# Side-chain replacements in a minibinder against a DUF4375 protein

The target was a DUF4375 domain-containing protein from Bacillales, possibly a single domain of it.

Target sequence: MTNEDYESVVQNATKFSDMSLPVWHLEITGKCLCELSNFDLIRCIRQDVFTDLATFEIIERIDEQNTPFYADIDSMELMEKLSSVNSDILSAYKSKLDKMIENVETNGLIDLADIWMFDEQKETYQGYINIIKSKIH

Starting binder, 92 residues: MELTAKEKFDKYKKEAREVIGAIKKSKEVEKEAFFRVLYLHEQLSKAYNIAFAKGELTDKEFNDYFIISKQAFNLSDYVRKKSEAGEINFYN

Modelled complex:
């Protein structure tokens, strides 16, 4: 790895290029739900824009984590943001969330793959799941 | 002369596993190791996309890439959270 390669990776990793809220909102309004990136969905939750629709799509993406490597975000941040959603919205998706949680806990990556860098990350991820469970009953 | 996509995939997979393994064993991440994982993940992903499109990867190699990609994203999440907490400073 050259110094220029290293500098490029550092710059990309530290670069935050968020559109202003009004510009971003206009941009995503012209997209269908399936066209939004995981970053867009997380921003929807963070800034309370299209939250109900973003919640639905996040649940779908977590439940279908067997999708190819093209996901531009790991499941940790998606689950974190899902757990932060208002309980009224989450409760509206209870049946869908129960299915997602079952898949994650019994057939998902938590127990079958060595994806955790540190043990505390697995515990944190489980914590997000427990928050969701508590919010929907 | 120049390595093929498959040869690059094999090279970067080996290098990524070595750095990730060292981080996991030490239970610590240093700035240089973190950015090396980000670099290797980026290079591995580029090689993966080409080799996969050419049909040169087995199901095992797809799974190997998936695990490394998840490890890299989880390392990034760890570093982000520690940085937000003021416990490390890898970003100026």

The site spanned the target's N-terminal region (Met1 to Ala13), an acidic loop and helix (Tyr70 to Glu80), and a largely hydrophobic stretch (Leu109 to Phe118) with nearby Gln121 and Tyr128. All structures and binding effects were computed from modelled interfaces, not measured. Each variant was compared with the parent, the best design at that point.

## p.Lys24Tyr and p.Tyr39Met

Computed binding went down sharply with p.Lys24Tyr and p.Tyr39Met. In the parent, Lys24 of helix 1 lay against target Met117, and Tyr39 of helix 2 covered target Met1, Asp5 and Val9. The variant could not be placed reliably, leaving the cause unresolved.

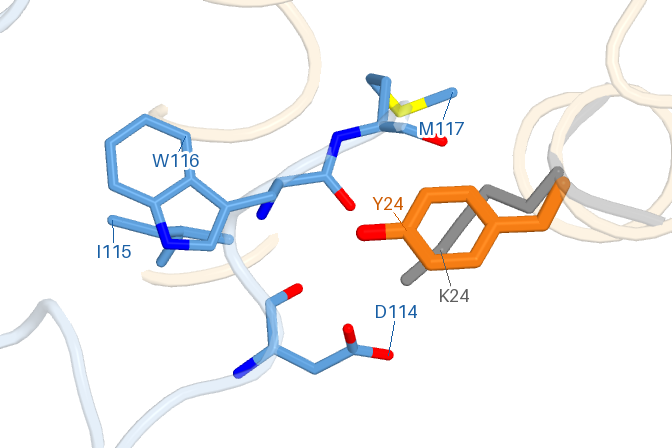
p.Lys24Tyr overlaid on the parent's pose near target Met117, with the old side chain gray, the new one orange and target residues blue. Throughout, dashed lines are the polar contacts of just the one model drawn; the discussion ignores those that don't recur across predictions.

## p.Ile20Val, p.Leu75Gln, p.Asp77Ile and p.Tyr91His

This variant was expected to be a much weaker binder. The parent's Ile20 and Leu75 met target Met117, Leu75 also reached Phe118, and binder Asp77 and Tyr91 touched target Met76 and Ala13, respectively. No dependable pose emerged, but smaller or more polar side chains may have weakened the hydrophobic contacts.

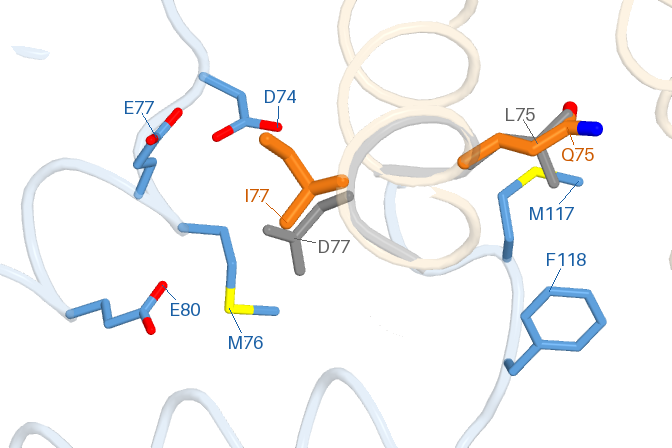
p.Asp77Ile and p.Leu75Gln overlaid on the parent's pose near target Met76, Glu80, Met117 and Phe118.

## p.Ile23Val and p.Lys24Tyr

Together, p.Ile23Val and p.Lys24Tyr drove computed binding far down. Both binder positions had contacted target Met117, with Ile23 also reaching Phe118. The binding mode became uncertain. Tyr24 had now featured in two large losses, though never alone.

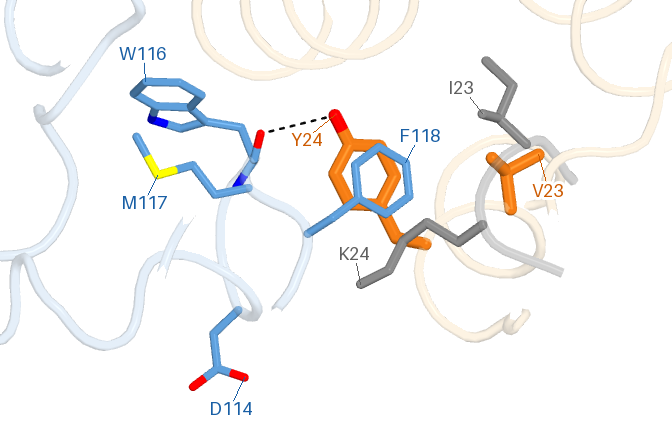
p.Lys24Tyr and p.Ile23Val near target Met117 and Phe118.

## p.Glu32Met and p.Asp77Pro

A weaker binder was expected from p.Glu32Met with p.Asp77Pro. Binder Glu32 had only grazed target Tyr6, while Asp77 sat against target Met76. The new pose was unreliable, but proline lacks a backbone NH and may have distorted helix 3.

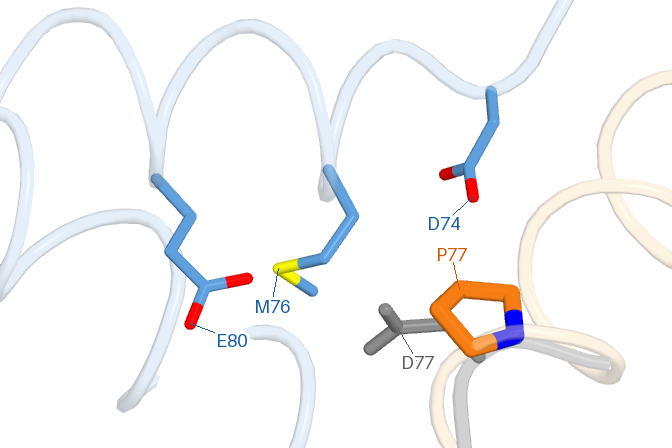
p.Asp77Pro near target Asp74, Met76 and Glu80.

## p.Tyr48Ile and p.Lys70Gln

Computed binding went up with p.Tyr48Ile and p.Lys70Gln, and this variant became the parent. Binder position 48, in helix 2, made no lasting contact in either form. In helix 3, Gln70 kept the lysine's contact with target Ile115 and added hydrogen bonds to the backbone of target Ala71 and Ile73. Its amide, both donor and acceptor, plausibly suited that loop.

Binder His41 and Ser69 also gained hydrogen bonds to target Asp72, although binder Lys81 lost its salt bridge to target Glu80.

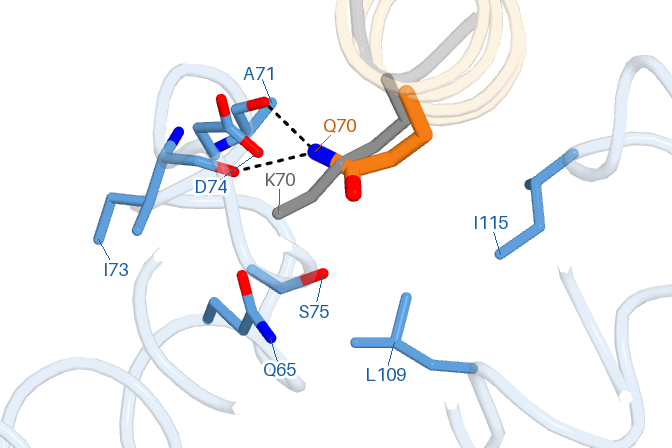
p.Lys70Gln near target Ala71, Ile73 and Ile115.

## p.Val19Thr, p.Phe52Leu, p.Gln70Lys and p.Asp77Lys

These replacements sent computed binding steeply down. Binder Val19 and Phe52 had made little or no contact, and Asp77 had adjoined target Met76 and Glu80. Restoring Lys70 removed the amide that bonded to the target backbone, a possible contributor that could not be checked without a trustworthy pose.

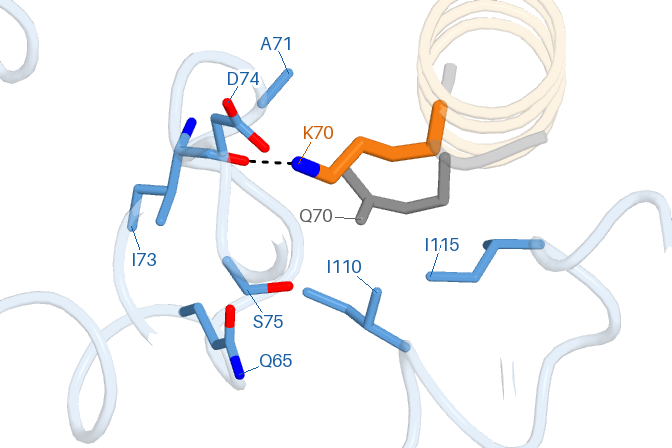
p.Gln70Lys near target Ala71, Ile73 and Ile115.

## p.Tyr65His, p.Phe66Leu, p.Leu75Val and p.Asp77Glu

This helix 3 variant was expected to be a weaker binder. His65 lost the tyrosine's hydrogen bond to target Asp72, and Leu66 lost the phenylalanine's contacts with target Ala71 and Leu109. Val75 still met target Met117, but Glu77 left target Met76. The pose shifted, and binder Phe35 disengaged from the target's N-terminal helix. The smaller residues at 65 and 66 may have lacked reach.

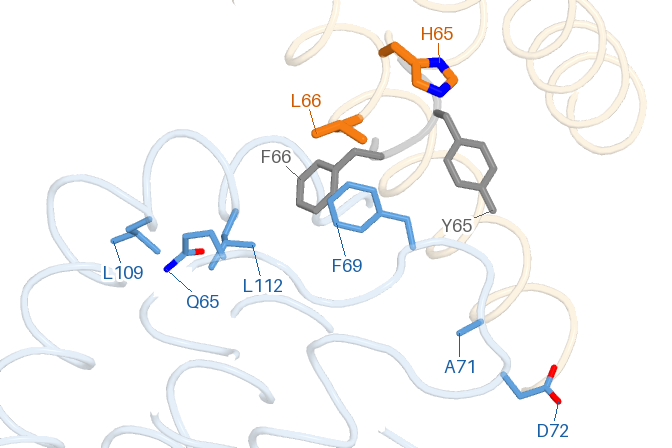
p.Phe66Leu and p.Tyr65His near target Ala71, Asp72 and Leu109.

## p.Tyr39Met and p.Phe62Met

Computed binding held roughly level with p.Tyr39Met and p.Phe62Met. Binder Met39 merely brushed target Tyr6, and Met62 gave up contacts with target Pro68 and Ala71. The returning salt bridge from binder Lys81 to target Glu80 may have compensated. This tolerance of Met39 cast further suspicion on Tyr24 in the first variant, although the parents differed.

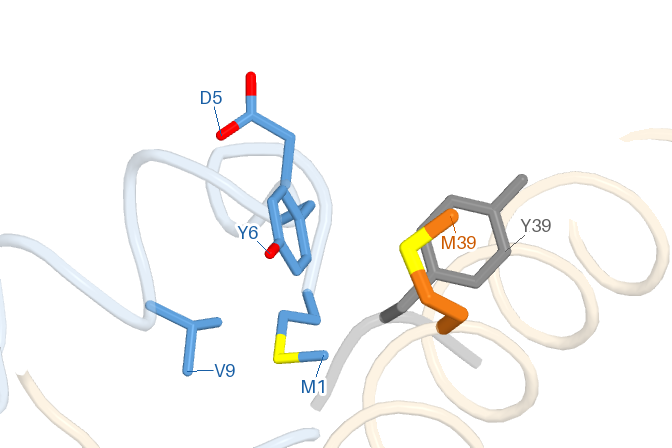
p.Tyr39Met near target Met1, Asp5, Tyr6 and Val9.

## p.Ser45Lys and p.Asp77Phe

The pairing of p.Ser45Lys and p.Asp77Phe was expected to be a stronger binder and was carried forward. In helix 2, Lys45 turned a marginal contact with target Asp72 into a salt bridge. Binder Asp77 had placed a negative charge near target Glu80, whereas Phe77 spread across target Met76, Glu77, Glu80 and Tyr128. Charge pairing, relief of repulsion and broader packing could each have helped.

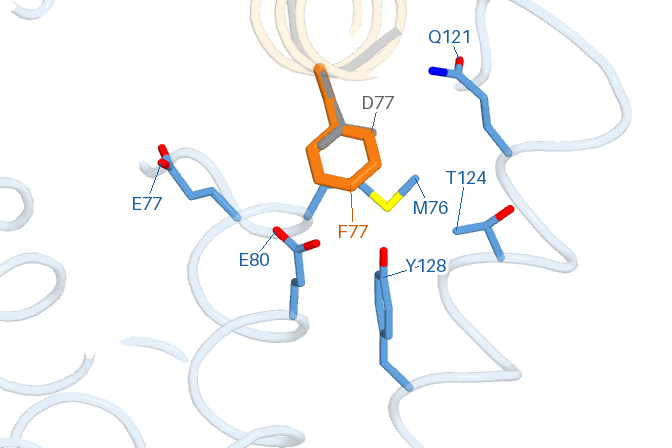
p.Asp77Phe near target Met76, Glu77, Glu80 and Tyr128.

## p.Gln70Met and p.Gln71Met

Computed binding went down with p.Gln70Met and p.Gln71Met. The methionines preserved packing against target Ile115 and Met117, but the hydrogen bonds to the backbone of target Ile73 and Asp114 disappeared. This suggested that at least one glutamine mattered for its amide as well as its shape.

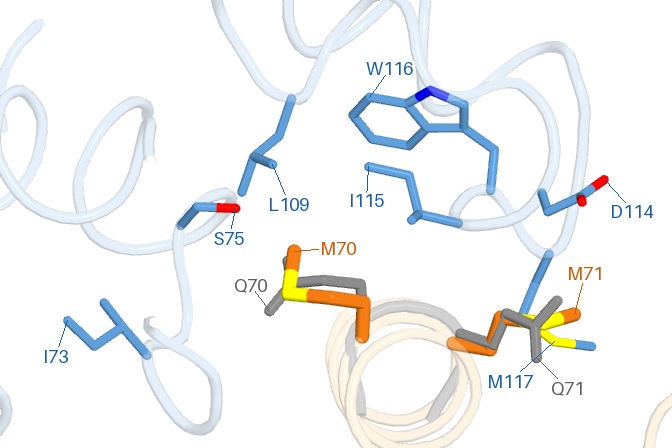
p.Gln70Met and p.Gln71Met near target Ile73, Asp114, Ile115 and Met117.

## p.Phe35Leu, p.Tyr39Arg, p.Asn74Phe and p.Tyr78Phe

A far weaker binder was expected from this combination. In helix 2, Leu35 lost target Val9, and Arg39 retained only target Met1. In helix 3, Phe74 reached target Met76 but gave up the asparagine's hydrogen bond to the target Ile115 backbone, while Phe78 stayed against target Phe118. Thinner packing and the missing bond were both plausible causes.

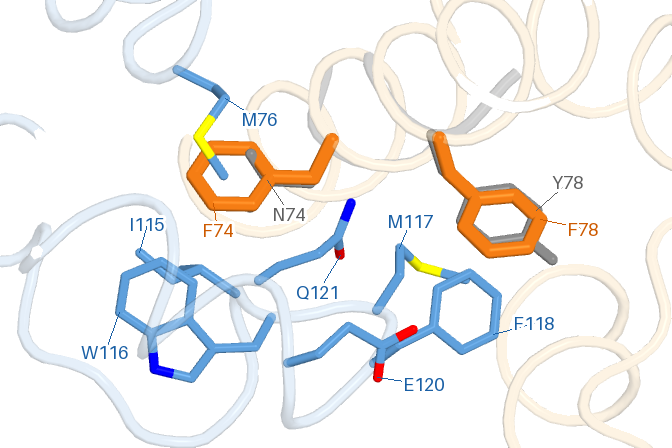
p.Asn74Phe and p.Tyr78Phe near target Met76, Ile115, Trp116 and Phe118.

## p.Asp59Leu, p.Ile67Arg, p.Ser69His and p.Gln71Tyr

With these helix 3 replacements, computed binding went a long way down. Binder Asp59 had been free of the target, Ile67 and Gln71 had engaged target Asp114, and Ser69 had hydrogen-bonded to target Asp72. The complex was too uncertain to interpret, although the bulkier residues may have crowded the interface.

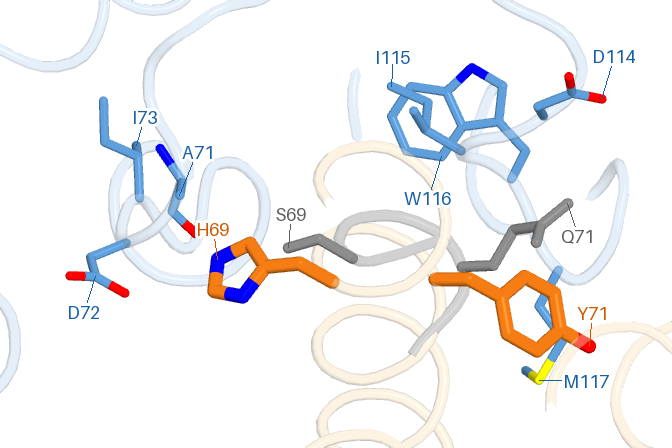
p.Gln71Tyr and p.Ser69His near target Asp72, Asp114, Ile115 and Met117.

## p.Glu42Ile and p.Glu61Asp

Computed binding was essentially unchanged by p.Glu42Ile and p.Glu61Asp, so the parent was retained. Neither binder glutamate had engaged the target. Ile42 in helix 2 only skimmed target Val9 and Asn12, and Asp61 in helix 3 stayed clear.

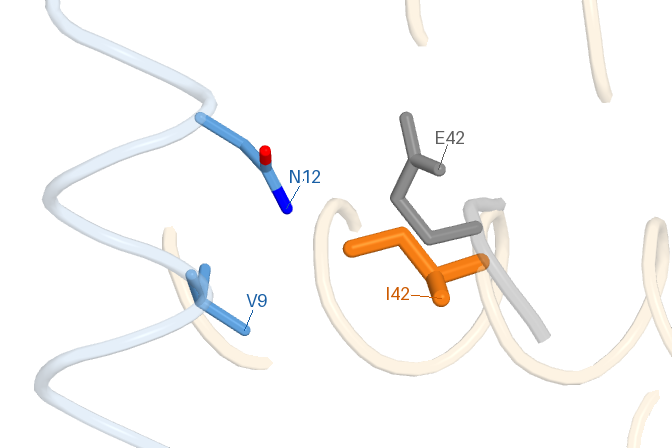
p.Glu42Ile near target Val9 and Asn12.

## p.Ala33Ser and p.Glu61Asp

The variant with p.Ala33Ser and p.Glu61Asp was expected to bind about as well as the parent. Neither position had a persistent target contact before or after. A new hydrogen bond from binder Tyr39 to target Asp5 brought no evident benefit.

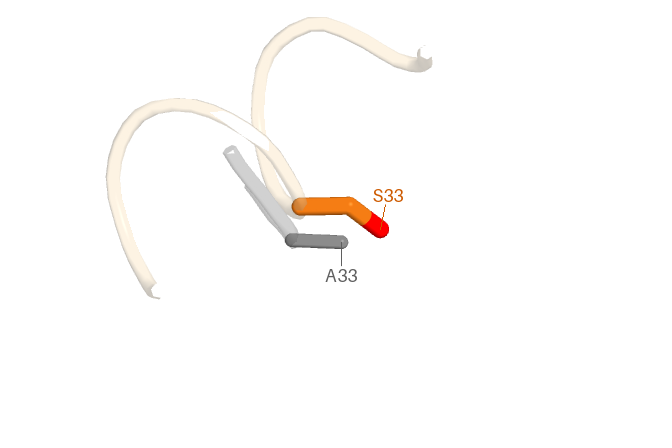
p.Ala33Ser, with no target residue close enough to draw.

## p.Phe62Ile and p.Ser76Lys

Little changed in computed binding with p.Phe62Ile and p.Ser76Lys, and neither was adopted here. Both helix 3 positions remained at most marginally engaged. Helix 2 exchanged contacts, as Phe35 and Leu38 left target Val9 while Phe35 reached target Glu7 and Arg36 met target Tyr6.

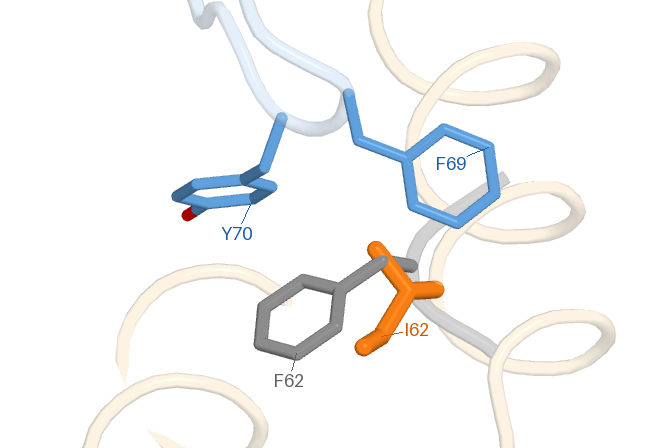
p.Phe62Ile near target Phe69 and Tyr70.

## p.Glu42Ile, p.Phe52Leu, p.Phe62Ile and p.Ser76Lys

Computed binding went up with this set, which became the parent. Only Ile42 made steady contact, giving target Val10 a hydrophobic partner. Helix 2 rearranged much as in the preceding variant, and binder Lys31 gained a salt bridge to target Glu7. Because Ile42, Ile62 and Lys76 had appeared in neutral variants, the gain may have depended on their combination or on Leu52.

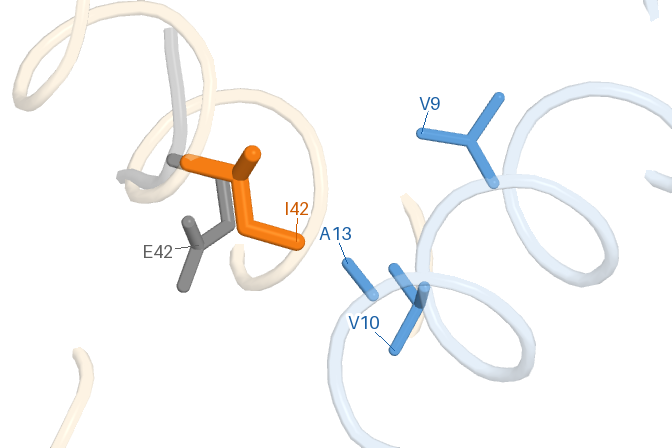
p.Glu42Ile near target Val9, Val10 and Ala13.

## p.Tyr39Ile and p.Ser69Lys

Combining p.Tyr39Ile with p.Ser69Lys gave what was expected to be a much weaker binder. Ile39 lost target Val9, and the salt bridge from binder Lys31 to target Glu7 disappeared. Despite its complementary charge, Lys69 made only glancing contact with target Asp72, where serine had formed a hydrogen bond. That position may have required a short side chain.

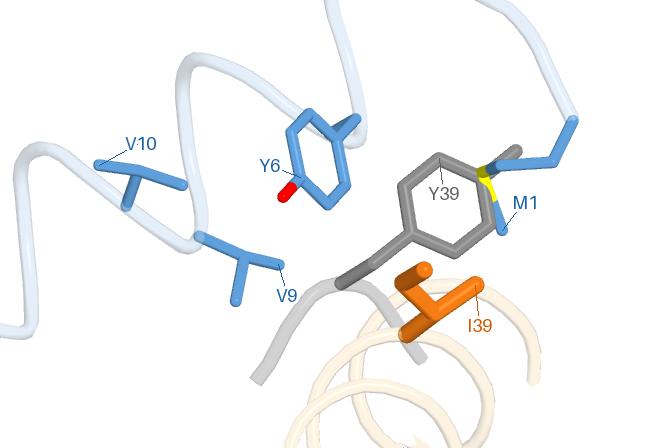
p.Tyr39Ile near target Met1, Tyr6, Val9 and Val10.

## p.Tyr39Phe and p.Lys45Ala

Computed binding went down with p.Tyr39Phe and p.Lys45Ala. Phe39 kept target Met1 and Val9, exchanging target Tyr6 for Asp5. Ala45 abandoned the salt bridge to target Asp72, and binder Lys31 lost its pairing with target Glu7. The missing charge pairs offered the likeliest explanation, though the replacements were not separated.

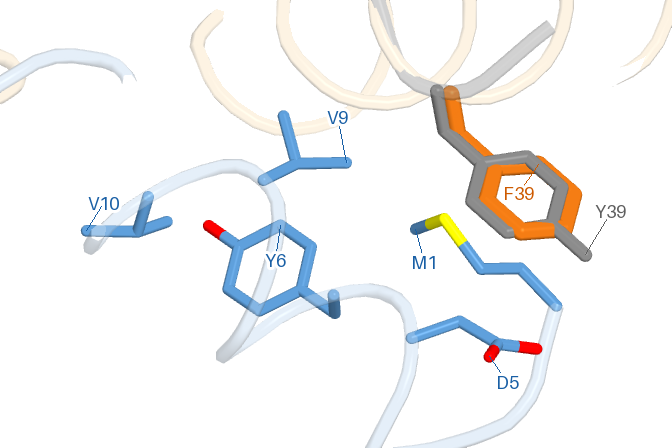
p.Tyr39Phe near target Met1, Asp5, Tyr6 and Val9.

## The final design

The best design carried p.Glu42Ile, p.Ser45Lys, p.Tyr48Ile, p.Phe52Leu, p.Phe62Ile, p.Lys70Gln, p.Ser76Lys and p.Asp77Phe. It had a confidently modelled interface and was expected to be a far stronger binder than the starting design.

Final sequence: MELTAKEKFDKYKKEAREVIGAIKKSKEVEKEAFFRVLYLHIQLKKAINIALAKGELTDKEINDYFIISQQAFNLKFYVRKKSEAGEINFYN

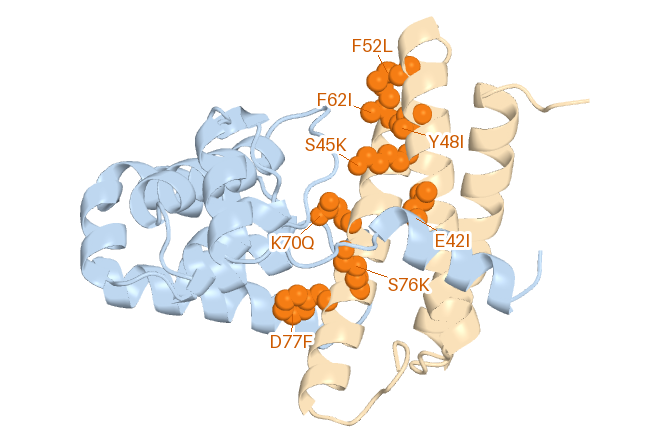
The final complex, with the target pale blue, the binder pale orange and side chains differing from the start as orange spheres.

## What the predictions favored

The predictions favored hydrophobic cover of target Met117 and Phe118 by binder Ile20, Ile23, Leu75 and Tyr78, and of the target's N-terminal region by Phe35, Leu38, Tyr39 and Ile42. Aromatic Phe66 met target Leu109, and Phe77 covered target Met76 and Tyr128.

Polar contacts were favored between those patches. The amides of binder Gln70, Gln71 and Asn74 bonded to the target backbone, while His41, Lys45, Tyr65 and a small Ser69 surrounded target Asp72. Basic binder residues paired with target Glu7 (Lys31) and Glu80 (Arg80 and Lys81).

The predictions disfavored variants that replaced those amides, enlarged Ser69, shrank Tyr65 and Phe66, removed Lys45, or put tyrosine at 24 or proline or an acid at 77. Every variant combined replacements, so these preferences for individual positions remained inferences.